A protein surface that mixes oily side chains with charged ones poses a double problem: a binder must cover the nonpolar patches without stripping water from polar groups and leaving them unpartnered. The target here, a RyR domain containing protein from Olleya phage Harreka_1 (possibly just one domain of it), presents such a surface, built mostly from helices.

Target sequence: MEKLEQIAKTCHAVHRAYCLQAGIKTQPEWDEVKTEHKLTVFSTIEKILSGEIKTQAQSHKNFVSFKKSNGWEYGVNYSVDLKTNPRLVENFEHLHLEDRIKESVFLECVKSFIN

Starting minibinder, 73 residues: MSKKERKELEALKKRQIKMLLKVKKSALGEKKKEIKEEGKKKSKKKVEEMIKEADKRYARIFKGAIEVVEKAN

A model of the two together, with the target as the first chain:
């Protein structure tokens, strides 16, 4: 539990640093992240550590499945009101490169705690 | 922080920096592939300029991310 939060804090900070430097949409600092989002992050980390998620494509599939189960769908524009997000493409390879790199940074950061 | 905890933190930071450099190398490789595909309609000199720009951009981005790792407690 404490170790899980340590992993989440570190990987969130690294992921956030990448996004800030890359000039793309950036999450707030960990202490400002909503509890329901933190729980999602913990769940994702657990799946990575157990081996359920091994690759960037698997991590993306997990994200898409989660968003679709919450009523989100693909849309050309991001919209909270319409629950549309252009990242909700089925094939990881169809994501723009910066979105793929962002997922790789988080995934590989979590994996670094295993090795 | 105990001596043992400090050594563990330093080992963790080393692994994370190694991870970030690996991701940078992979990302840059993919970006260069994109540039060459887009560059089929452009001069060789323009493609070389775009590659140099990508090298500089990713170096800056990942340097910033590594600095966050180095400053973590």
């Amino acid at each position: 539990m404490e170790k899980l939060e340590q992993i989440a804090k570190t990987c969130h900070a690294v992921h956030r640093a990448y996004c800030l430097q890359a000039g793309i949409k950036t999450q707030p600092e960990w202490d400002e992240v909503k509890t329901e989002h933190k729980l999602t992050v913990f769940s994702t980390i657990e799946k990575i550590l157990s081996g359920e998620i091994k690759t960037q494509a698997q991590s993306h599939k997990n994200f898409v499945s989660f968003k679709k189960s919450n009523g989100w769908e693909y849309g050309v524009n991001y919209s909270v009101d319409l629950k549309t997000n252009p990242r909700l493409v089925e094939n990881f390879e169809h994501l723009h490169l910066e979105d793929r790199i962002k997922e790789s940074v988080f995934l590989e950061c979590v994996k670094s705690f295993i090795n | 922080m105990s001596k043992k905890e400090r050594k563990e933190l330093e080992a963790l930071k080393k692994r994370q920096i190694k991870m970030l450099l690996k991701v940078k190398k992979s990302a840059l490789g993919e970006k260069k592939k994109e540039i060459k595909e887009e560059g089929k309609k452009k001069s060789k000199k323009k493609v070389e300029e775009m590659i140099k720009e990508a090298d500089k951009r990713y170096a800056r981005i990942f340097k910033g991310a590594i600095e966050v790792v180095e400053k973590a407690n």

Nothing here comes from binding measurements; every structure and outcome is predicted. Each step makes replacements in the baseline, the best design so far. Residues belong to the binder unless marked as the target's.

## Step 1: Met19 and Val68

Met19, in the first helix, rests on target Glu108 and Cys109; Val68, in the second, on target Ala13 and Ala17. What follows from Met19 to Phe with Val68 to Ala?

The variant scores far below the baseline and is dropped. Phe19 meets target Glu108, Lys111 and Ser112, while Ala68 meets target Val14. The rigid ring may fit poorly, or alanine may cover too little surface.

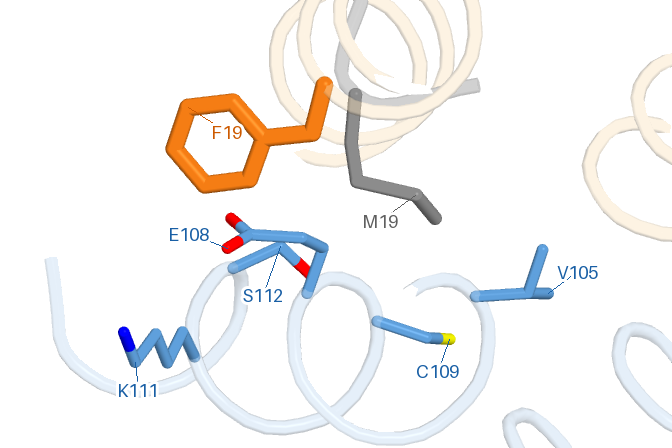
Met19 to Phe, with the old side chain gray, the new one orange, and target residues including Glu108, Cys109 and Ser112 blue. Throughout, dashed lines are the polar contacts of just the one model drawn; some don't hold up in repeat predictions, and the text doesn't count them.

## Step 2: Leu20, Glu30 and Glu34

Leu20 touches target Val14. Glu30 and Glu34 lie against target Leu97, and Glu30 forms a salt bridge with target Arg100. How do Leu20 to Gly, Glu30 to Leu and Glu34 to Asp fare together?

They score far below the baseline, which stands. No reliable binding arrangement is predicted. Losing a nonpolar side chain and a charge pair could both contribute.

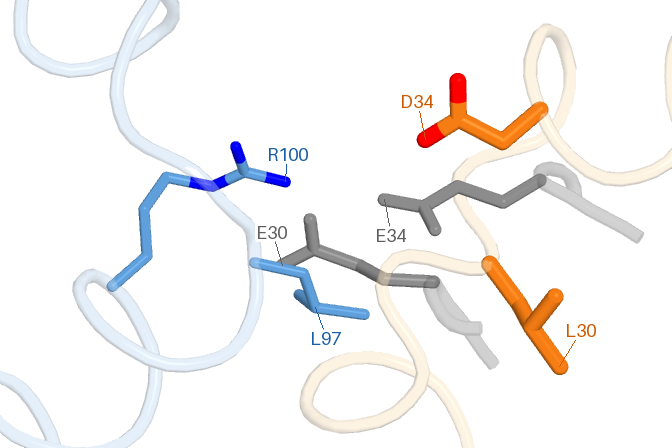
Glu30 to Leu and Glu34 to Asp, overlaid on the baseline's pose beside target Leu97 and Arg100.

## Step 3: Val23 and Ala27

In the first helix, Val23 contacts target Glu108 and Ala27 contacts target Ile101. What do Val23 to Tyr and Ala27 to Gly do?

This pair scores above the baseline and is carried forward. Tyr23 hydrogen-bonds to target Gln56 and lies against target Ser104 and Glu108; Gly27 only grazes target Leu97 and Ile101. Leu20 gains target Val105, while Glu34 loosens from target Leu97. Either tyrosine's reach or the room left by glycine may help.

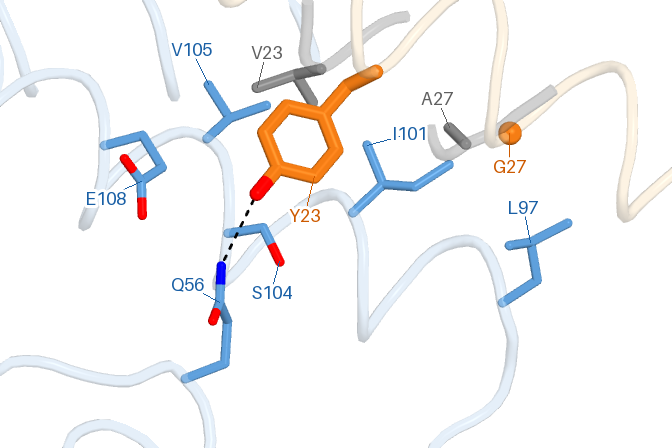
Val23 to Tyr and Ala27 to Gly near target Gln56, Ile101, Ser104 and Glu108.

## Step 4: Ala65

Ala65, in the second helix, only just reaches target Val14 and Ala17. What comes of Ala65 to Leu?

Scoring above the baseline, this replacement is kept. Leu65 settles against target Val14, Ala17 and Tyr18, probably filling nonpolar space that alanine leaves open. Ala72 gains target Thr10, although Leu20 loses target Val14 and Phe62 loses target Tyr18.

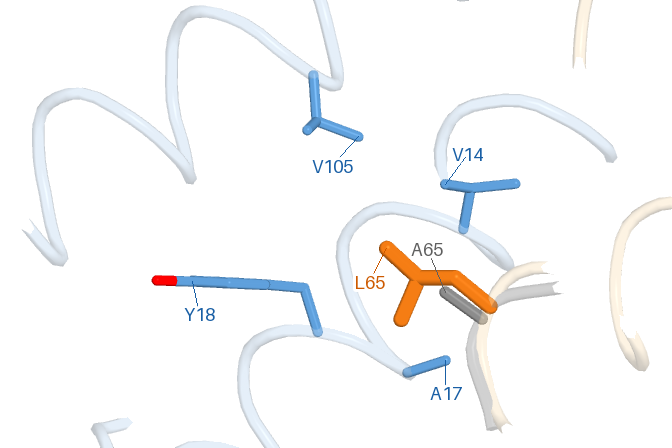
Ala65 to Leu among target Val14, Ala17, Tyr18 and Val105.

## Step 5: Gly27 and Glu34

Gly27 skims target Leu97 and Ile101, and Glu34 skims the same leucine. Where do Gly27 to Ile and Glu34 to Leu leave the design?

It scores far below the baseline, so neither stays. Ile27 presses on target Ile101, while Leu34 makes little contact. Tyr23 swaps its hydrogen bond from target Gln56 to target Ser104 and loses target Glu108. Bulk at position 27 may shift the helix, though its effect is not isolated.

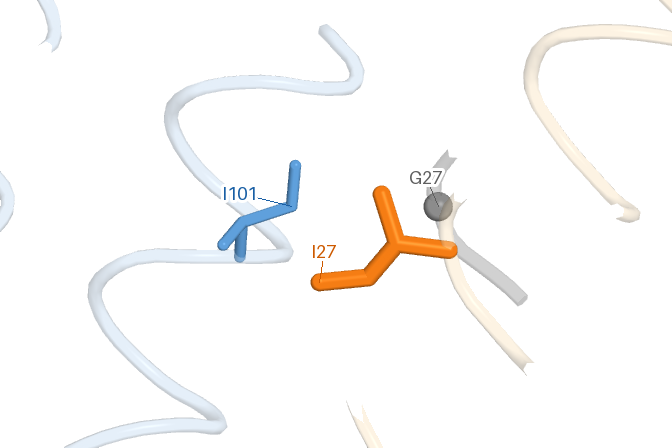
Gly27 to Ile beside target Ile101.

## Step 6: Asn73

Asn73, at the chain's end, hydrogen-bonds to target Gln6. How does Asn73 to Tyr compare?

Tyrosine scores far below the baseline and is discarded. It merely brushes target Gln6, Thr10 and Phe113; the hydrogen bond disappears, and Ala72 slips from target Thr10. The ring seems to disturb a polar contact without adding useful packing.

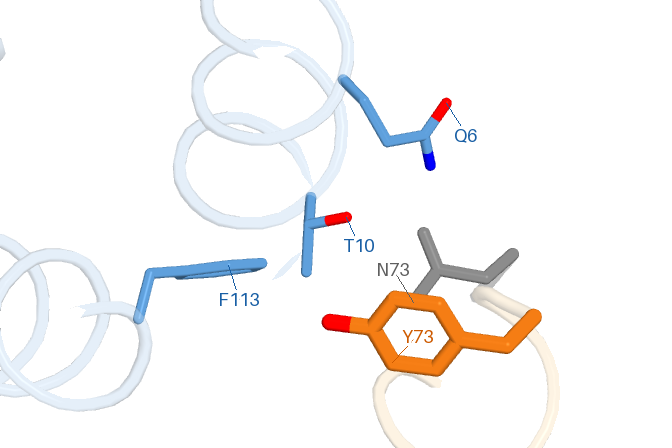
Asn73 to Tyr near target Gln6, Thr10 and Phe113.

## Step 7: Gln16 and Met19

In the first helix, Gln16 hydrogen-bonds to target Ser112, and Met19 covers target Glu108 and Cys109. What happens with Gln16 to Ile and Met19 to Ala?

The result scores far below the baseline and is set aside. Its position on the target is too uncertain to assign contacts. Removing the amide, shortening methionine, or both could be responsible.

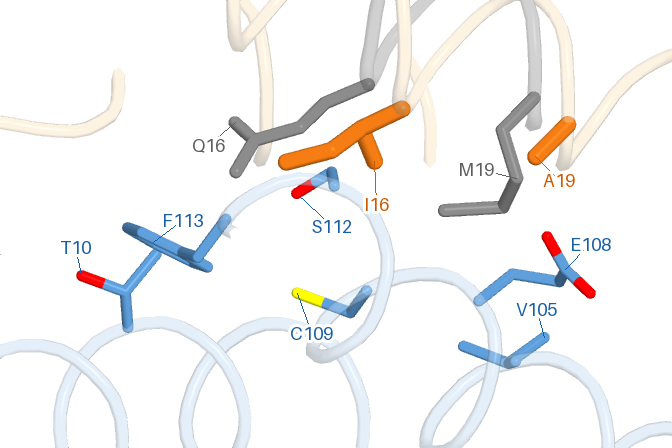
Gln16 to Ile and Met19 to Ala with target Glu108, Cys109, Ser112 and Phe113.

## Step 8: Glu30 and Arg57

Glu30 touches target Leu97 and pairs with target Arg100. Arg57, in the second helix, pairs with target Glu98 and hydrogen-bonds to the backbone of target Ala22. What about Glu30 to Tyr with Arg57 to Met?

The baseline holds, as this variant scores far below it. No dependable complex emerges. Neither new side chain can form a salt bridge, suggesting that at least one of these charge pairs helps position the binder.

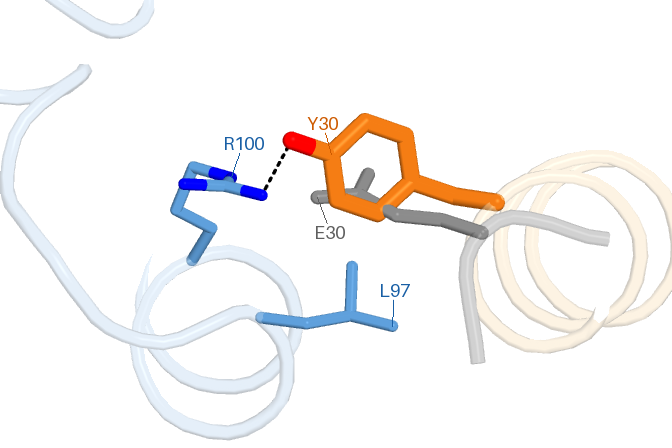
Glu30 to Tyr beside target Leu97 and Arg100.

## Step 9: Gln16, Tyr23 and Gly64

Gln16 hydrogen-bonds to target Ser112. Tyr23 hydrogen-bonds to target Gln56 and touches target Ser104, Val105 and Glu108. Gly64, in the second helix, has no lasting contact. How do Gln16 to Ile, Tyr23 to Val and Gly64 to Val turn out?

Together they score above the baseline, and all are adopted. Ile16 meets target Ser112 and Phe113, Val23 target Ser104 and Glu108, and Val64 target Gln21. Leu20, Glu34 and Phe62 regain their starting contacts, while Met19 loses target Cys109 and Arg60 its hydrogen bond to the target Gln21 backbone.

Added packing plausibly outweighs the lost hydrogen bonds, but no single replacement can take the credit. Since Ile16 is tolerated here, suspicion in step 7 shifts toward Ala19.

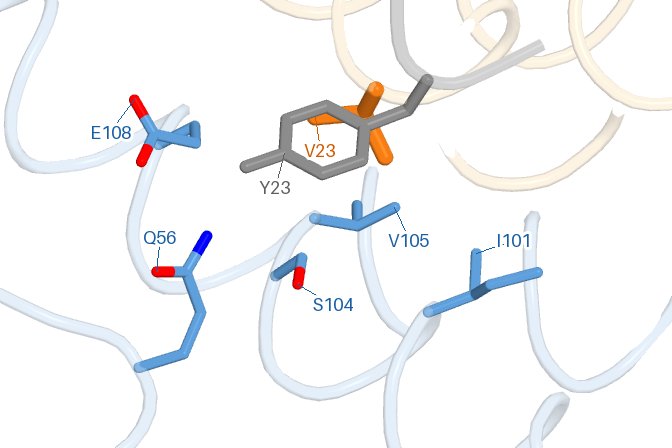
Tyr23 to Val near target Gln56, Ser104 and Glu108.

## Step 10: Glu49 and Ala72

Glu49, in the second helix, has no consistent target partner; Ala72, in the tail, grazes target Thr10. What results from Glu49 to Ala with Ala72 to Val?

The design scores about level with the baseline, which is retained. Ala49 finds no partner and Val72 still only grazes target Thr10, so the interface appears little changed.

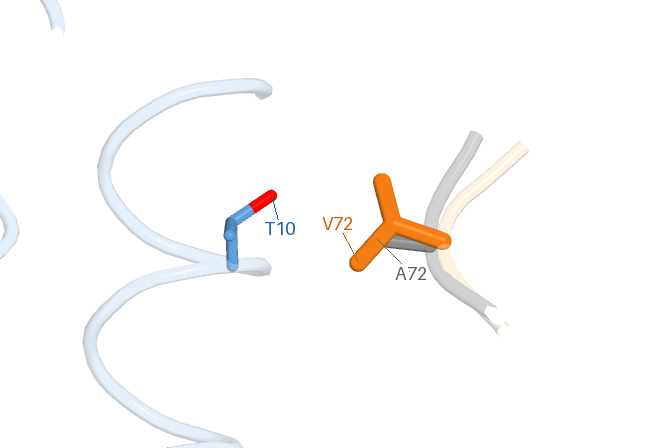
Ala72 to Val beside target Thr10.

## Step 11: Lys33

Lys33, in the first helix, makes no sustained target contact. What does the charge reversal Lys33 to Glu do?

It roughly ties the baseline and is not kept. Glu33 also lacks a target partner, which may explain the tolerance.

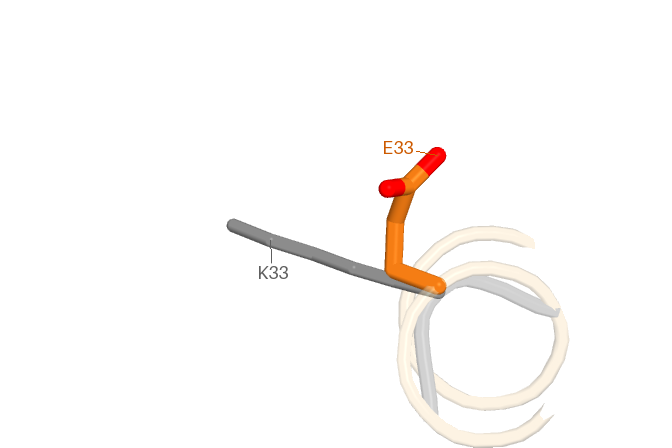
Lys33 to Glu, with no target residue close enough to draw.

## Step 12: Ala72

Ala72 lightly touches target Thr10. How does Ala72 to Val fare alone?

There is no clear difference, and alanine stays. Valine's contact is equally faint, so its extra carbons probably bury little surface.

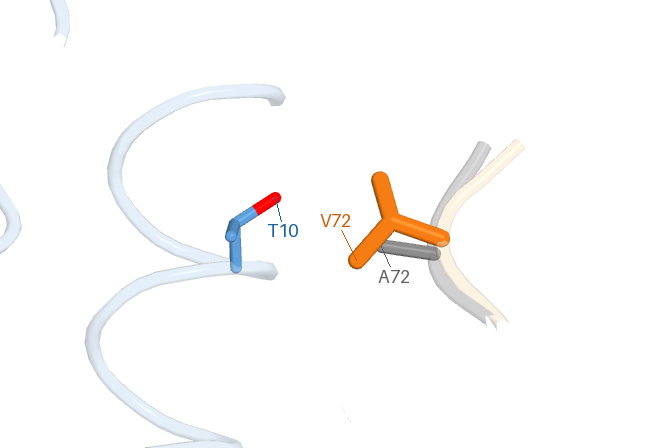
Ala72 to Val next to target Thr10.

## Step 13: Lys41 and Glu49

Neither Lys41, in the first helix, nor Glu49 steadily engages the target. What is the effect of Lys41 to Asn with Glu49 to Ala?

The pair scores below the baseline and is dropped. Neither new residue engages the target, so contacts do not explain the decline.

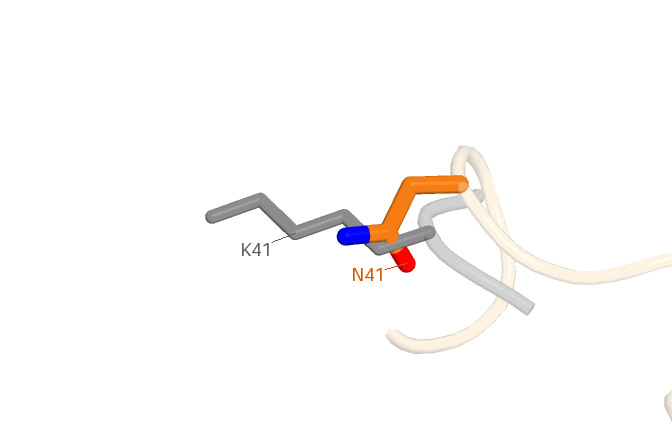
Lys41 to Asn, with no target residue near enough to show.

## Step 14: Glu67

Glu67, in the second helix, has no regular target contact. Where does Glu67 to Lys land?

It scores on a par with the baseline, which remains. Lys67 gains no partner either, suggesting that the sign of this charge matters little.

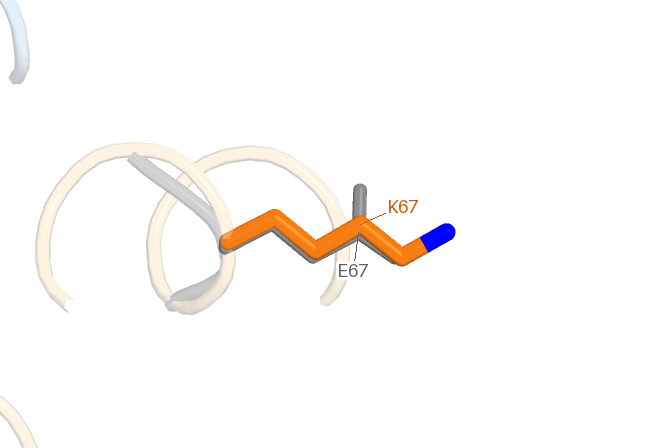
Glu67 to Lys, with no target residue within drawing range.

## Step 15: Met19, Leu20 and Val64

These residues touch target Glu108, Val14 and Gln21, respectively. What comes of Met19 to His, Leu20 to Met and Val64 to Glu?

The trio approximately matches the baseline and is not adopted. His19 hydrogen-bonds to target Glu108 and also touches target Lys111 and Ser112. Met20 lies against target Val105, Glu108 and Cys109, and Glu64 keeps target Gln21. These may be comparable alternatives, or gains and losses may cancel.

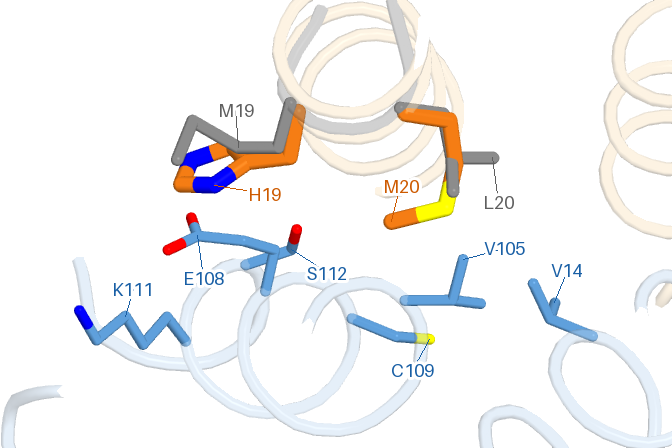
Leu20 to Met and Met19 to His among target Val105, Glu108, Cys109 and Ser112.

## Step 16: Glu49

Glu49 holds no stable contact with the target. What does Glu49 to Ala do by itself?

It scores below the baseline, so glutamate stays. Ala49 has no target partner, leaving the result unexplained by contacts. An effect on the binder's fold or charge could fit step 13 too, but the tie in step 10 suggests it depends on context.

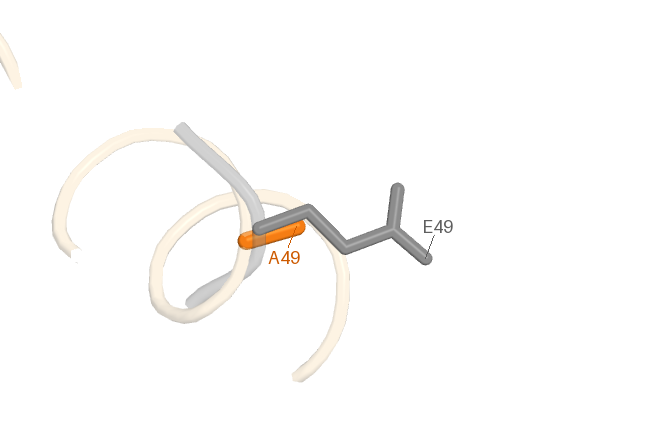
Glu49 to Ala, with no target residue close enough to appear.

## What the predictions favor

The best design comes from step 9 and scores far above the start, with a confidently predicted interface. It carries Gln16 to Ile, Ala27 to Gly, Gly64 to Val and Ala65 to Leu; position 23 is valine again.

Final sequence: MSKKERKELEALKKRIIKMLLKVKKSGLGEKKKEIKEEGKKKSKKKVEEMIKEADKRYARIFKVLIEVVEKAN

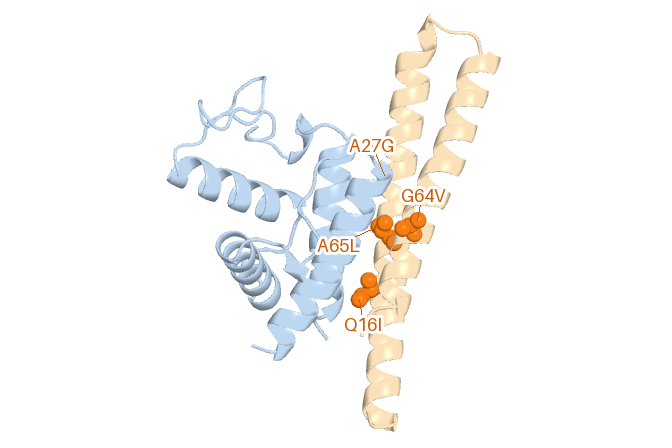
The final complex, with the target pale blue, the binder pale orange and side chains that differ from the start as orange spheres.

The predictions favor nonpolar coverage from both helices. Leucine at position 65, against target Val14, Ala17, Tyr18 and Val105, has the clearest individual support, and Ile61, Phe62, Val64 and Val68 extend that surface. In the first helix, Leu12 and Ile16 cover target Phe113, Leu20 meets target Val14, and Met19 and Val23 lie along target Glu108.

Polar partners complete the modelled interface: acidic Glu30 for target Arg100, basic Arg57 and hydrogen-bonding Tyr58 for target Glu98, Arg15 for the target Ser112 backbone, and the Asn73 backbone for target Gln6.

The predictions disfavor tyrosine at 73 and, less consistently, alanine at 49. Combined replacements add more tentative warnings against removing the salt bridges, adding bulk at 27, shrinking 20 or 68, and placing alanine or phenylalanine at 19.